# Fitting a nanobody to a ribbon-helix-helix protein

How can a binder cover greasy side chains when charged ones lie right beside them? That is the problem posed by this site on a ribbon-helix-helix domain-containing protein from Pseudomonadota. Two helical stretches present nonpolar residues mixed with acidic and basic ones, and an arginine-rich tail follows.

Target sequence: MTARGRKNAQGQVRPRKRSVRIGGHDTSVSLEGAFWDALGEIARARRVSLNATIAAVDRERLGNLSSALRLFVLESLRRRGG

Starting nanobody (VHH): QVQLVETGGGLVQPGGSLRLSCTASGFSFSDDEMNWVRQAPGKGLEWLSGIDTGGGDTYYADSVKGRFTISRDNAKNTLYLQMNSLQPDDTAVYFCARIGRKSKGKLSAYWGQGTQVTVSS

All structures and binding outcomes here are computed, and none is measured. Numbering runs sequentially along each chain and follows no antibody scheme. Each trial makes replacements in the best nanobody so far, called the parent.

## Trial 1: Asp52Tyr and Leu107Asn

Problem. Asp52 in CDR2 has no steady target contact. Leu107 in CDR3 lies against target Asp37, Ala38 and Glu41, and its backbone hydrogen-bonds to that glutamate. What happens with tyrosine at 52 and asparagine at 107?

Solution. The variant ranks lower, so the starting design stays. The model cannot place it with confidence. A shorter, polar asparagine may give up leucine's packing, but the effects of the two replacements cannot be separated.

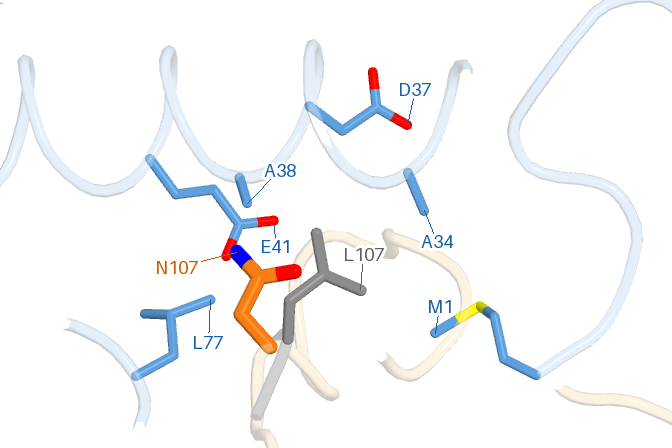
Leu107Asn laid onto the parent's pose near target Asp37, Ala38 and Glu41, with the old side chain gray, the new one orange and target residues blue. These views use one predicted model apiece and draw its polar contacts as dashes; the description keeps to bonds found in a majority of the models.

## Trial 2: Leu107Tyr

Problem. Leu107, resting on target Asp37, Ala38 and Glu41, becomes tyrosine. How does an aromatic ring fare here?

Solution. The replacement is predicted to be advantageous and enters the parent. Tyr107 keeps leucine's contacts, including the backbone hydrogen bond, and also reaches target Ala34. The binder's Arg101 loses its salt bridges to target Asp37 and Glu41, so broader coverage of the helix apparently outweighs those charge pairs.

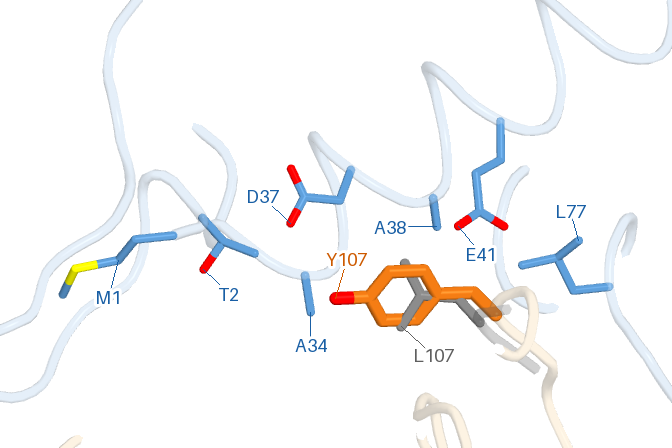
Leu107Tyr beside target Ala34, Asp37, Ala38 and Glu41.

## Trial 3: Ala109Asp

Problem. Ala109 in CDR3 sits against target Leu74 and Leu77, making backbone-to-backbone hydrogen bonds with target Leu77 and Arg79. What does aspartate do in its place?

Solution. The predicted effect is strongly negative, and the parent stands. No reliable pose emerges. Aspartate probably pushes a larger, charged group against the leucines and disturbs the backbone pairing.

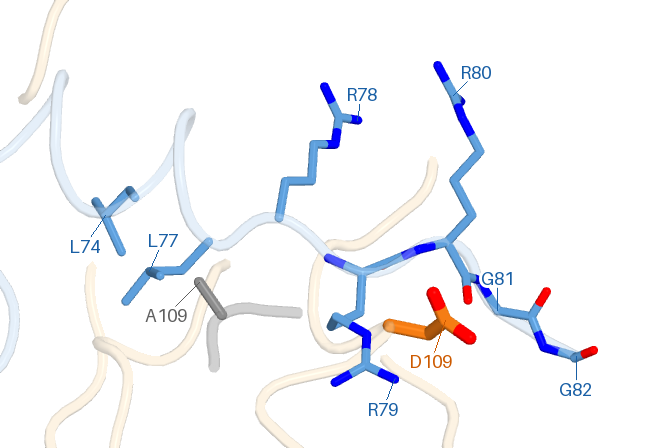
Ala109Asp laid onto the parent's pose, with target Leu74, Leu77 and Arg79.

## Trial 4: Asp52Asn and Tyr107Trp

Problem. Asp52, without a steady partner, becomes neutral asparagine. Tyr107, covering target Ala34, Asp37, Ala38 and Glu41, becomes tryptophan. Where does this pair rank?

Solution. It ranks about level with the parent, which is kept. Trp107 makes the same contacts as tyrosine, Asn52 grazes target Val13, and the binder's Lys106 settles against target Glu41. The larger ring seems to fit without finding more to grip.

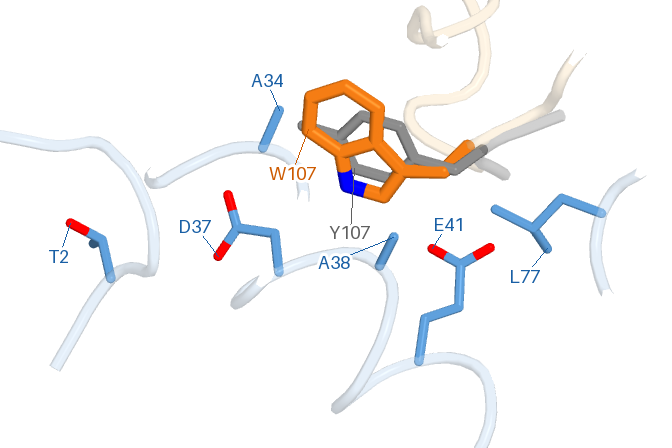
Tyr107Trp with target Ala34, Asp37, Ala38 and Glu41.

## Trial 5: Glu33Thr and Ser108Glu

Problem. Glu33 in CDR1 only brushes target Glu32, Ala34 and Phe35, while Ser108 in CDR3 leans on target Arg79. What follows from threonine at 33 and glutamate at 108?

Solution. The pair is predicted to be tolerated, with no clear gain, and is not carried forward. Glu108 forms a salt bridge with target Arg79, Thr33 makes no steady contact, and the binder's Ala97 now meets target Leu74. The new charge pair may be worth little because water competes for both partners.

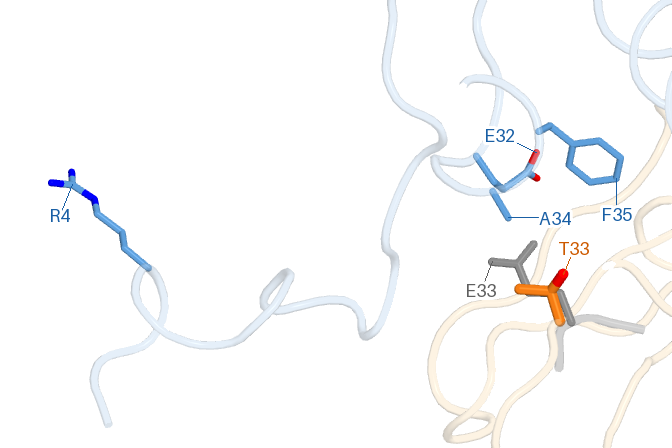
Glu33Thr near target Glu32, Ala34 and Phe35.

## Trial 6: Ile99Leu and Ser108Tyr

Problem. In CDR3, Ile99 touches target Phe35 and Ser108 touches target Arg79. How do leucine at 99 and tyrosine at 108 compare?

Solution. By the model, this variant is far less likely to bind, and it is set aside. Its position on the target is uncertain. A bulky tyrosine might crowd the neighboring backbone pairing, though this trial alone cannot assign blame.

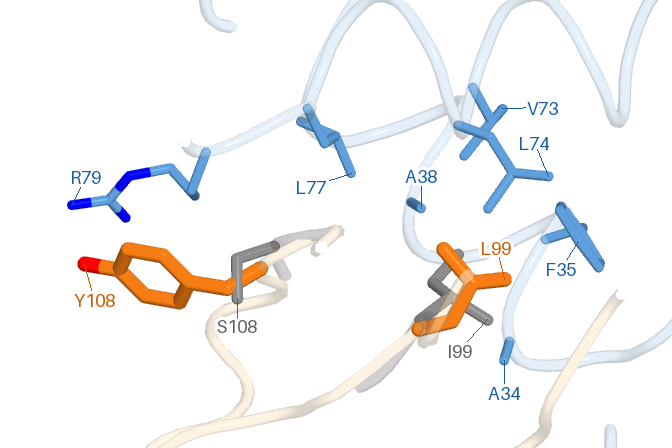
Ile99Leu and Ser108Tyr laid onto the parent's pose, with target Phe35, Val73 and Arg79.

## Trial 7: Lys106Ile and Tyr107Phe

Problem. Lys106 in CDR3, in slight contact with target Glu41, becomes isoleucine. Tyr107, on target Ala34, Asp37, Ala38 and Glu41, becomes phenylalanine. What is the effect of a more hydrophobic loop?

Solution. The variant is predicted to bind more weakly, so the parent remains. Phe107 keeps tyrosine's contacts, and Ile106 still only skims target Glu41. The binder's Arg101 regains both salt bridges, but its Lys102 comes near the like-charged target Arg79. That repulsion, the missing hydroxyl or the loss of a positive charge beside an acidic helix could each contribute.

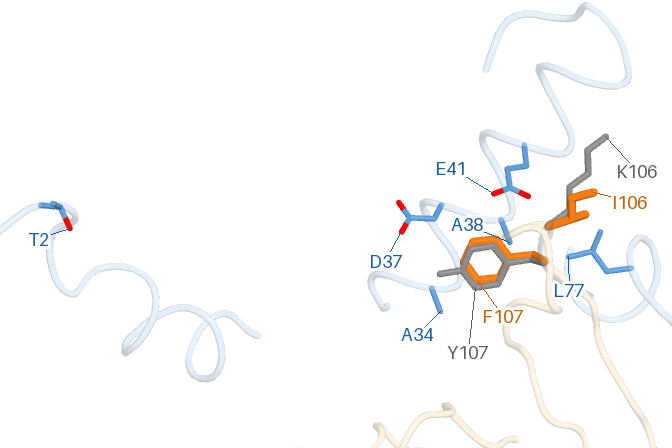
Tyr107Phe and Lys106Ile with target Ala34, Asp37, Ala38 and Glu41.

## Trial 8: Asp57Tyr and Ala109Trp

Problem. Asp57 in CDR2 lightly touches target Arg6 and Val13, and Ala109 lies on target Leu74 and Leu77. What do tyrosine at 57 and tryptophan at 109 bring?

Solution. Together they are predicted to be severely damaging, and neither is kept. The model finds no convincing complex. Tryptophan is hydrophobic but probably too large where the two backbones meet, although Tyr57 may share responsibility.

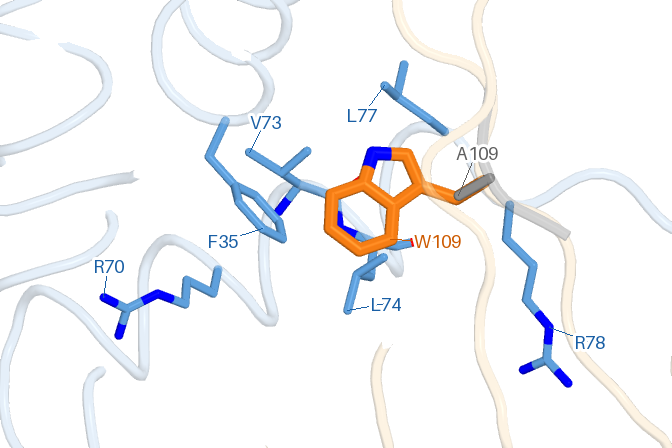
Ala109Trp laid onto the parent's pose, among target Val73, Leu74 and Leu77.

## Trial 9: Asp32Asn and Ile99Leu

Problem. Asp32 in CDR1, with no lasting target contact, becomes asparagine. Ile99, against target Phe35, becomes leucine. How does this combination rank?

Solution. It ranks higher and becomes the parent. Leu99 reaches target Ala34, Ala38 and Val73 as well as Phe35, while Asn32 stays off the interface. Contact with target Leu71 passes from the binder's Val37 to its Trp47. Leucine branches farther from the backbone than isoleucine and plausibly fills this nonpolar patch better, though Asn32 may also help. The result points to Ser108Tyr as the likelier trouble in trial 6.

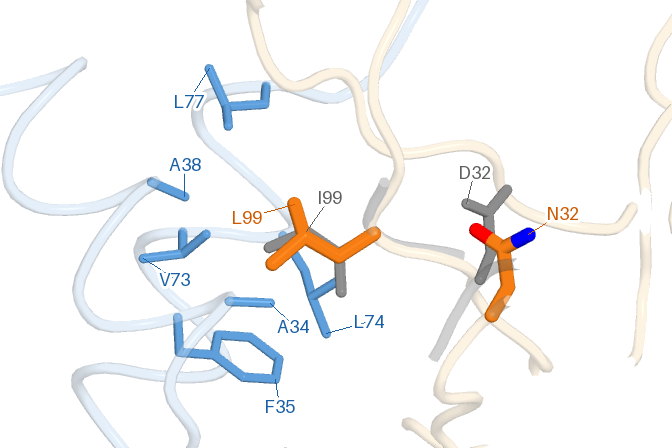
Ile99Leu and Asp32Asn, shown with target Ala34, Phe35, Ala38 and Val73.

## Trial 10: Ala109Glu and Tyr110Gly

Problem. Ala109 contacts target Leu74 and Leu77, and its CDR3 neighbor Tyr110 rests on target Arg79. What if they become glutamate and glycine, respectively?

Solution. Predicted binding is much weaker, and the parent is unchanged. There is no dependable pose to inspect. Glutamate would put charge against the leucines, while glycine removes a ring and loosens the backbone, so either could be responsible.

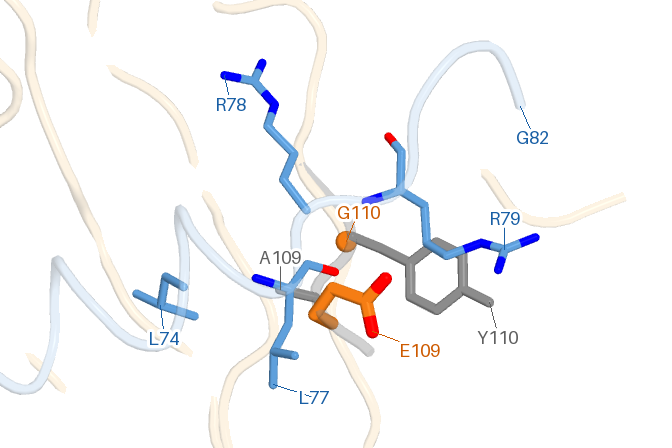
Ala109Glu and Tyr110Gly laid onto the parent's pose, beside target Leu74, Leu77 and Arg79.

## Trial 11: Phe29Val and Glu33Asp

Problem. In CDR1, Phe29 makes no steady target contact, and Glu33 grazes target Glu32 and Ala34. What comes of shortening them to valine and aspartate?

Solution. The predicted effect is positive, and both replacements are carried forward. Val29 still has no steady partner, and Asp33 only brushes target Glu32, Ala34 and Phe35. These contacts do not explain the gain.

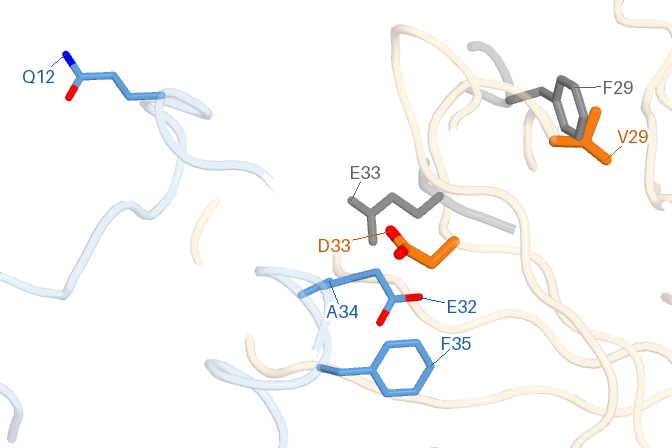
Glu33Asp and Phe29Val, shown with target Glu32, Ala34 and Phe35.

## Trial 12: Ala97Phe and Leu99Glu

Problem. Ala97 in CDR3 touches target Leu74, and Leu99 sits among target Ala34, Phe35, Ala38 and Val73. How do phenylalanine at 97 and glutamate at 99 fare?

Solution. The variant ranks far lower and is dropped. The model cannot settle on a bound arrangement. Burying a carboxylate in a nonpolar patch is probably costly, and the ring at 97 may also lack room.

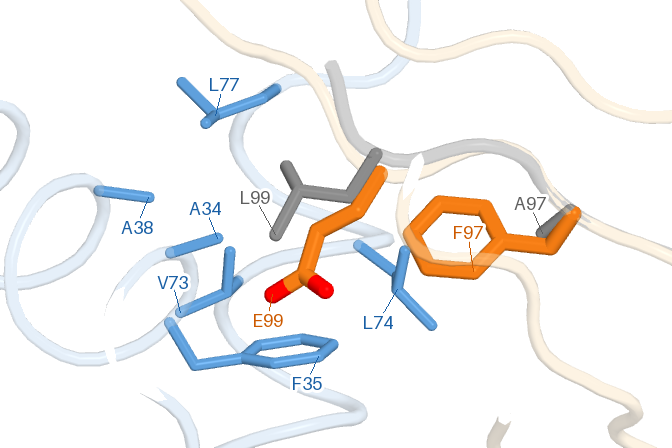
Leu99Glu and Ala97Phe laid onto the parent's pose, with target Phe35, Ala38, Val73 and Leu74.

## Trial 13: Ala109Tyr

Problem. Ala109, against target Leu74 and Leu77, becomes tyrosine with no accompanying replacement. What is the result?

Solution. The design is much less likely to bind, by the model, so alanine stays. No pose is trustworthy. Since a lone uncharged replacement is enough to do this, limited space probably matters at 109, apart from any penalty for charge.

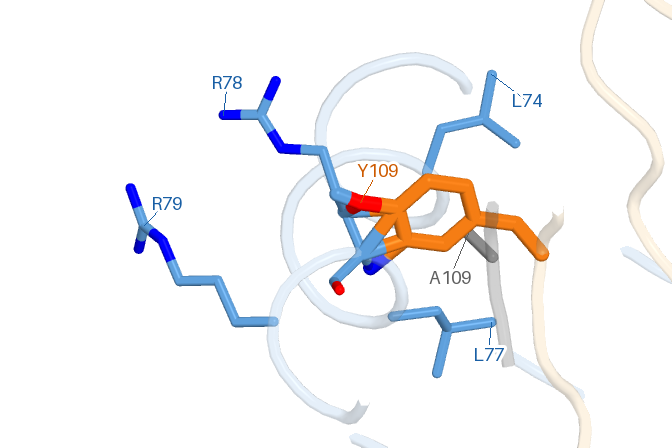
Ala109Tyr with target Leu74, Leu77, Arg78 and Arg79.

## Trial 14: Arg101Asp and Ala109Gln

Problem. Arg101 in CDR3, now in only glancing contact with target Glu41, becomes aspartate. Ala109, on target Leu74 and Leu77, becomes glutamine. Which way does the prediction move?

Solution. The pair is predicted to be highly damaging, and the parent is retained. The complex is too uncertain to read contacts from. Glutamine may be too long for 109, and Asp101 could be repelled by the target's acidic helix.

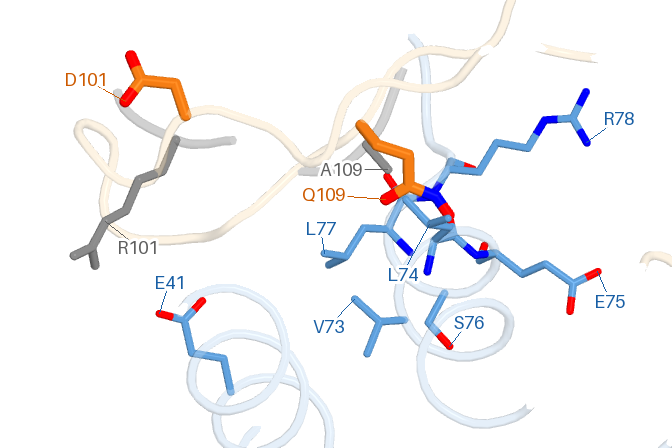
Ala109Gln and Arg101Asp with target Glu41, Leu74 and Leu77.

## Trial 15: Asp52Glu and Lys106Arg

Problem. Asp52 has no steady partner, and Lys106 skims target Glu41. Glutamate at 52 and arginine at 106 preserve both charges. How does the variant compare?

Solution. It is predicted to bind more tightly and becomes the parent. The longer Glu52 reaches target Glu32, while Arg106 remains in slight contact with target Glu41. Added packing may help, but it brings two acids together, so the contacts explain the gain only partly and neither replacement can be singled out.

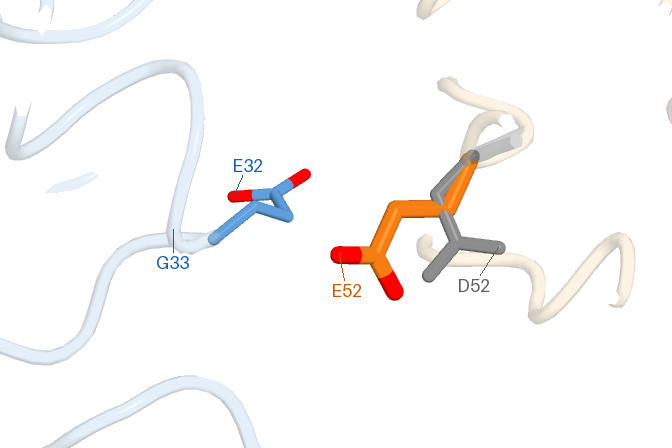
Asp52Glu near target Glu32 and Gly33, with the old binder laid onto the new pose.

## Trial 16: Asp33Thr and Arg106Gly

Problem. Asp33 lightly touches target Glu32, Ala34 and Phe35, and Arg106 grazes target Glu41. What happens with threonine at 33 and glycine at 106?

Solution. The predicted effect is negative, so the parent stays. Thr33 gains contact with target Phe35, but the binder's Tyr107 loses its packing against target Glu41, and its Tyr110 leaves target Arg80 and Gly81. The negative charges of binder Glu52 and target Glu32 also draw close. Since Thr33 is tolerated in trial 5, albeit in another background, loosening of CDR3 by glycine is the likelier cause.

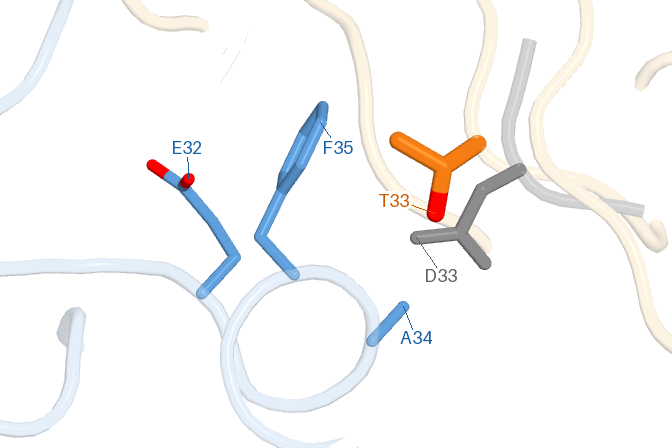
Asp33Thr beside target Glu32, Ala34 and Phe35.

## The resulting design

The best design comes from trial 15 and ranks far higher than the start, with a confidently predicted interface. It carries Phe29Val, Asp32Asn, Glu33Asp, Asp52Glu, Ile99Leu, Lys106Arg and Leu107Tyr.

Final sequence: QVQLVETGGGLVQPGGSLRLSCTASGFSVSDNDMNWVRQAPGKGLEWLSGIETGGGDTYYADSVKGRFTISRDNAKNTLYLQMNSLQPDDTAVYFCARLGRKSKGRYSAYWGQGTQVTVSS

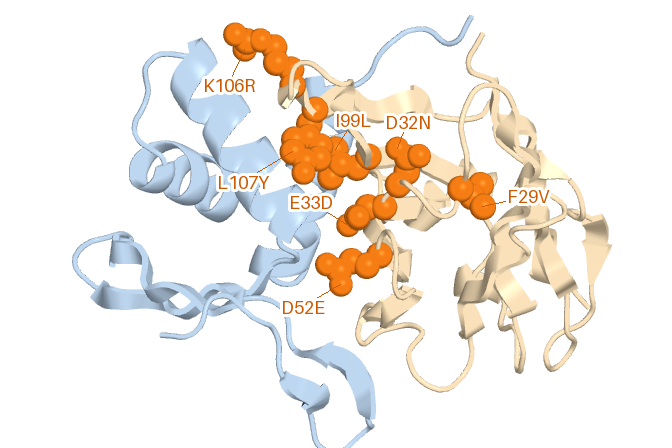
The whole final complex, with the target pale blue, the binder pale orange and side chains that differ from the start as orange spheres.

## What this target wants from a binder

The predictions favor a CDR3 with side chains sized to their spots. Leucine at 99 suits the nonpolar patch around target Phe35 and Val73. Tyrosine at 107 covers the helix from target Ala34 to Glu41, and tryptophan appears comparable. Alanine at 109 sits where the backbones pair, and every variant with a larger residue there ranks far lower.

Around this core, the binder's Asn35, Val37, Leu45, Trp47, Ala97 and Trp111 cover the target helix bearing Leu71 and Leu74. Its Tyr110 lies along the target's tail, and its Glu52 and Tyr59 meet target Glu32.

The predictions argue most firmly against enlarging position 109. Less certainly, because the replacements come in pairs, they favor a basic residue at 106 and disfavor charge at 99, a small polar residue at 107, rings at 97 or 108, and glycine at 106 or 110. Extra salt bridges do not reliably raise a design's rank, so close nonpolar fit and intact backbone hydrogen bonds appear to come first.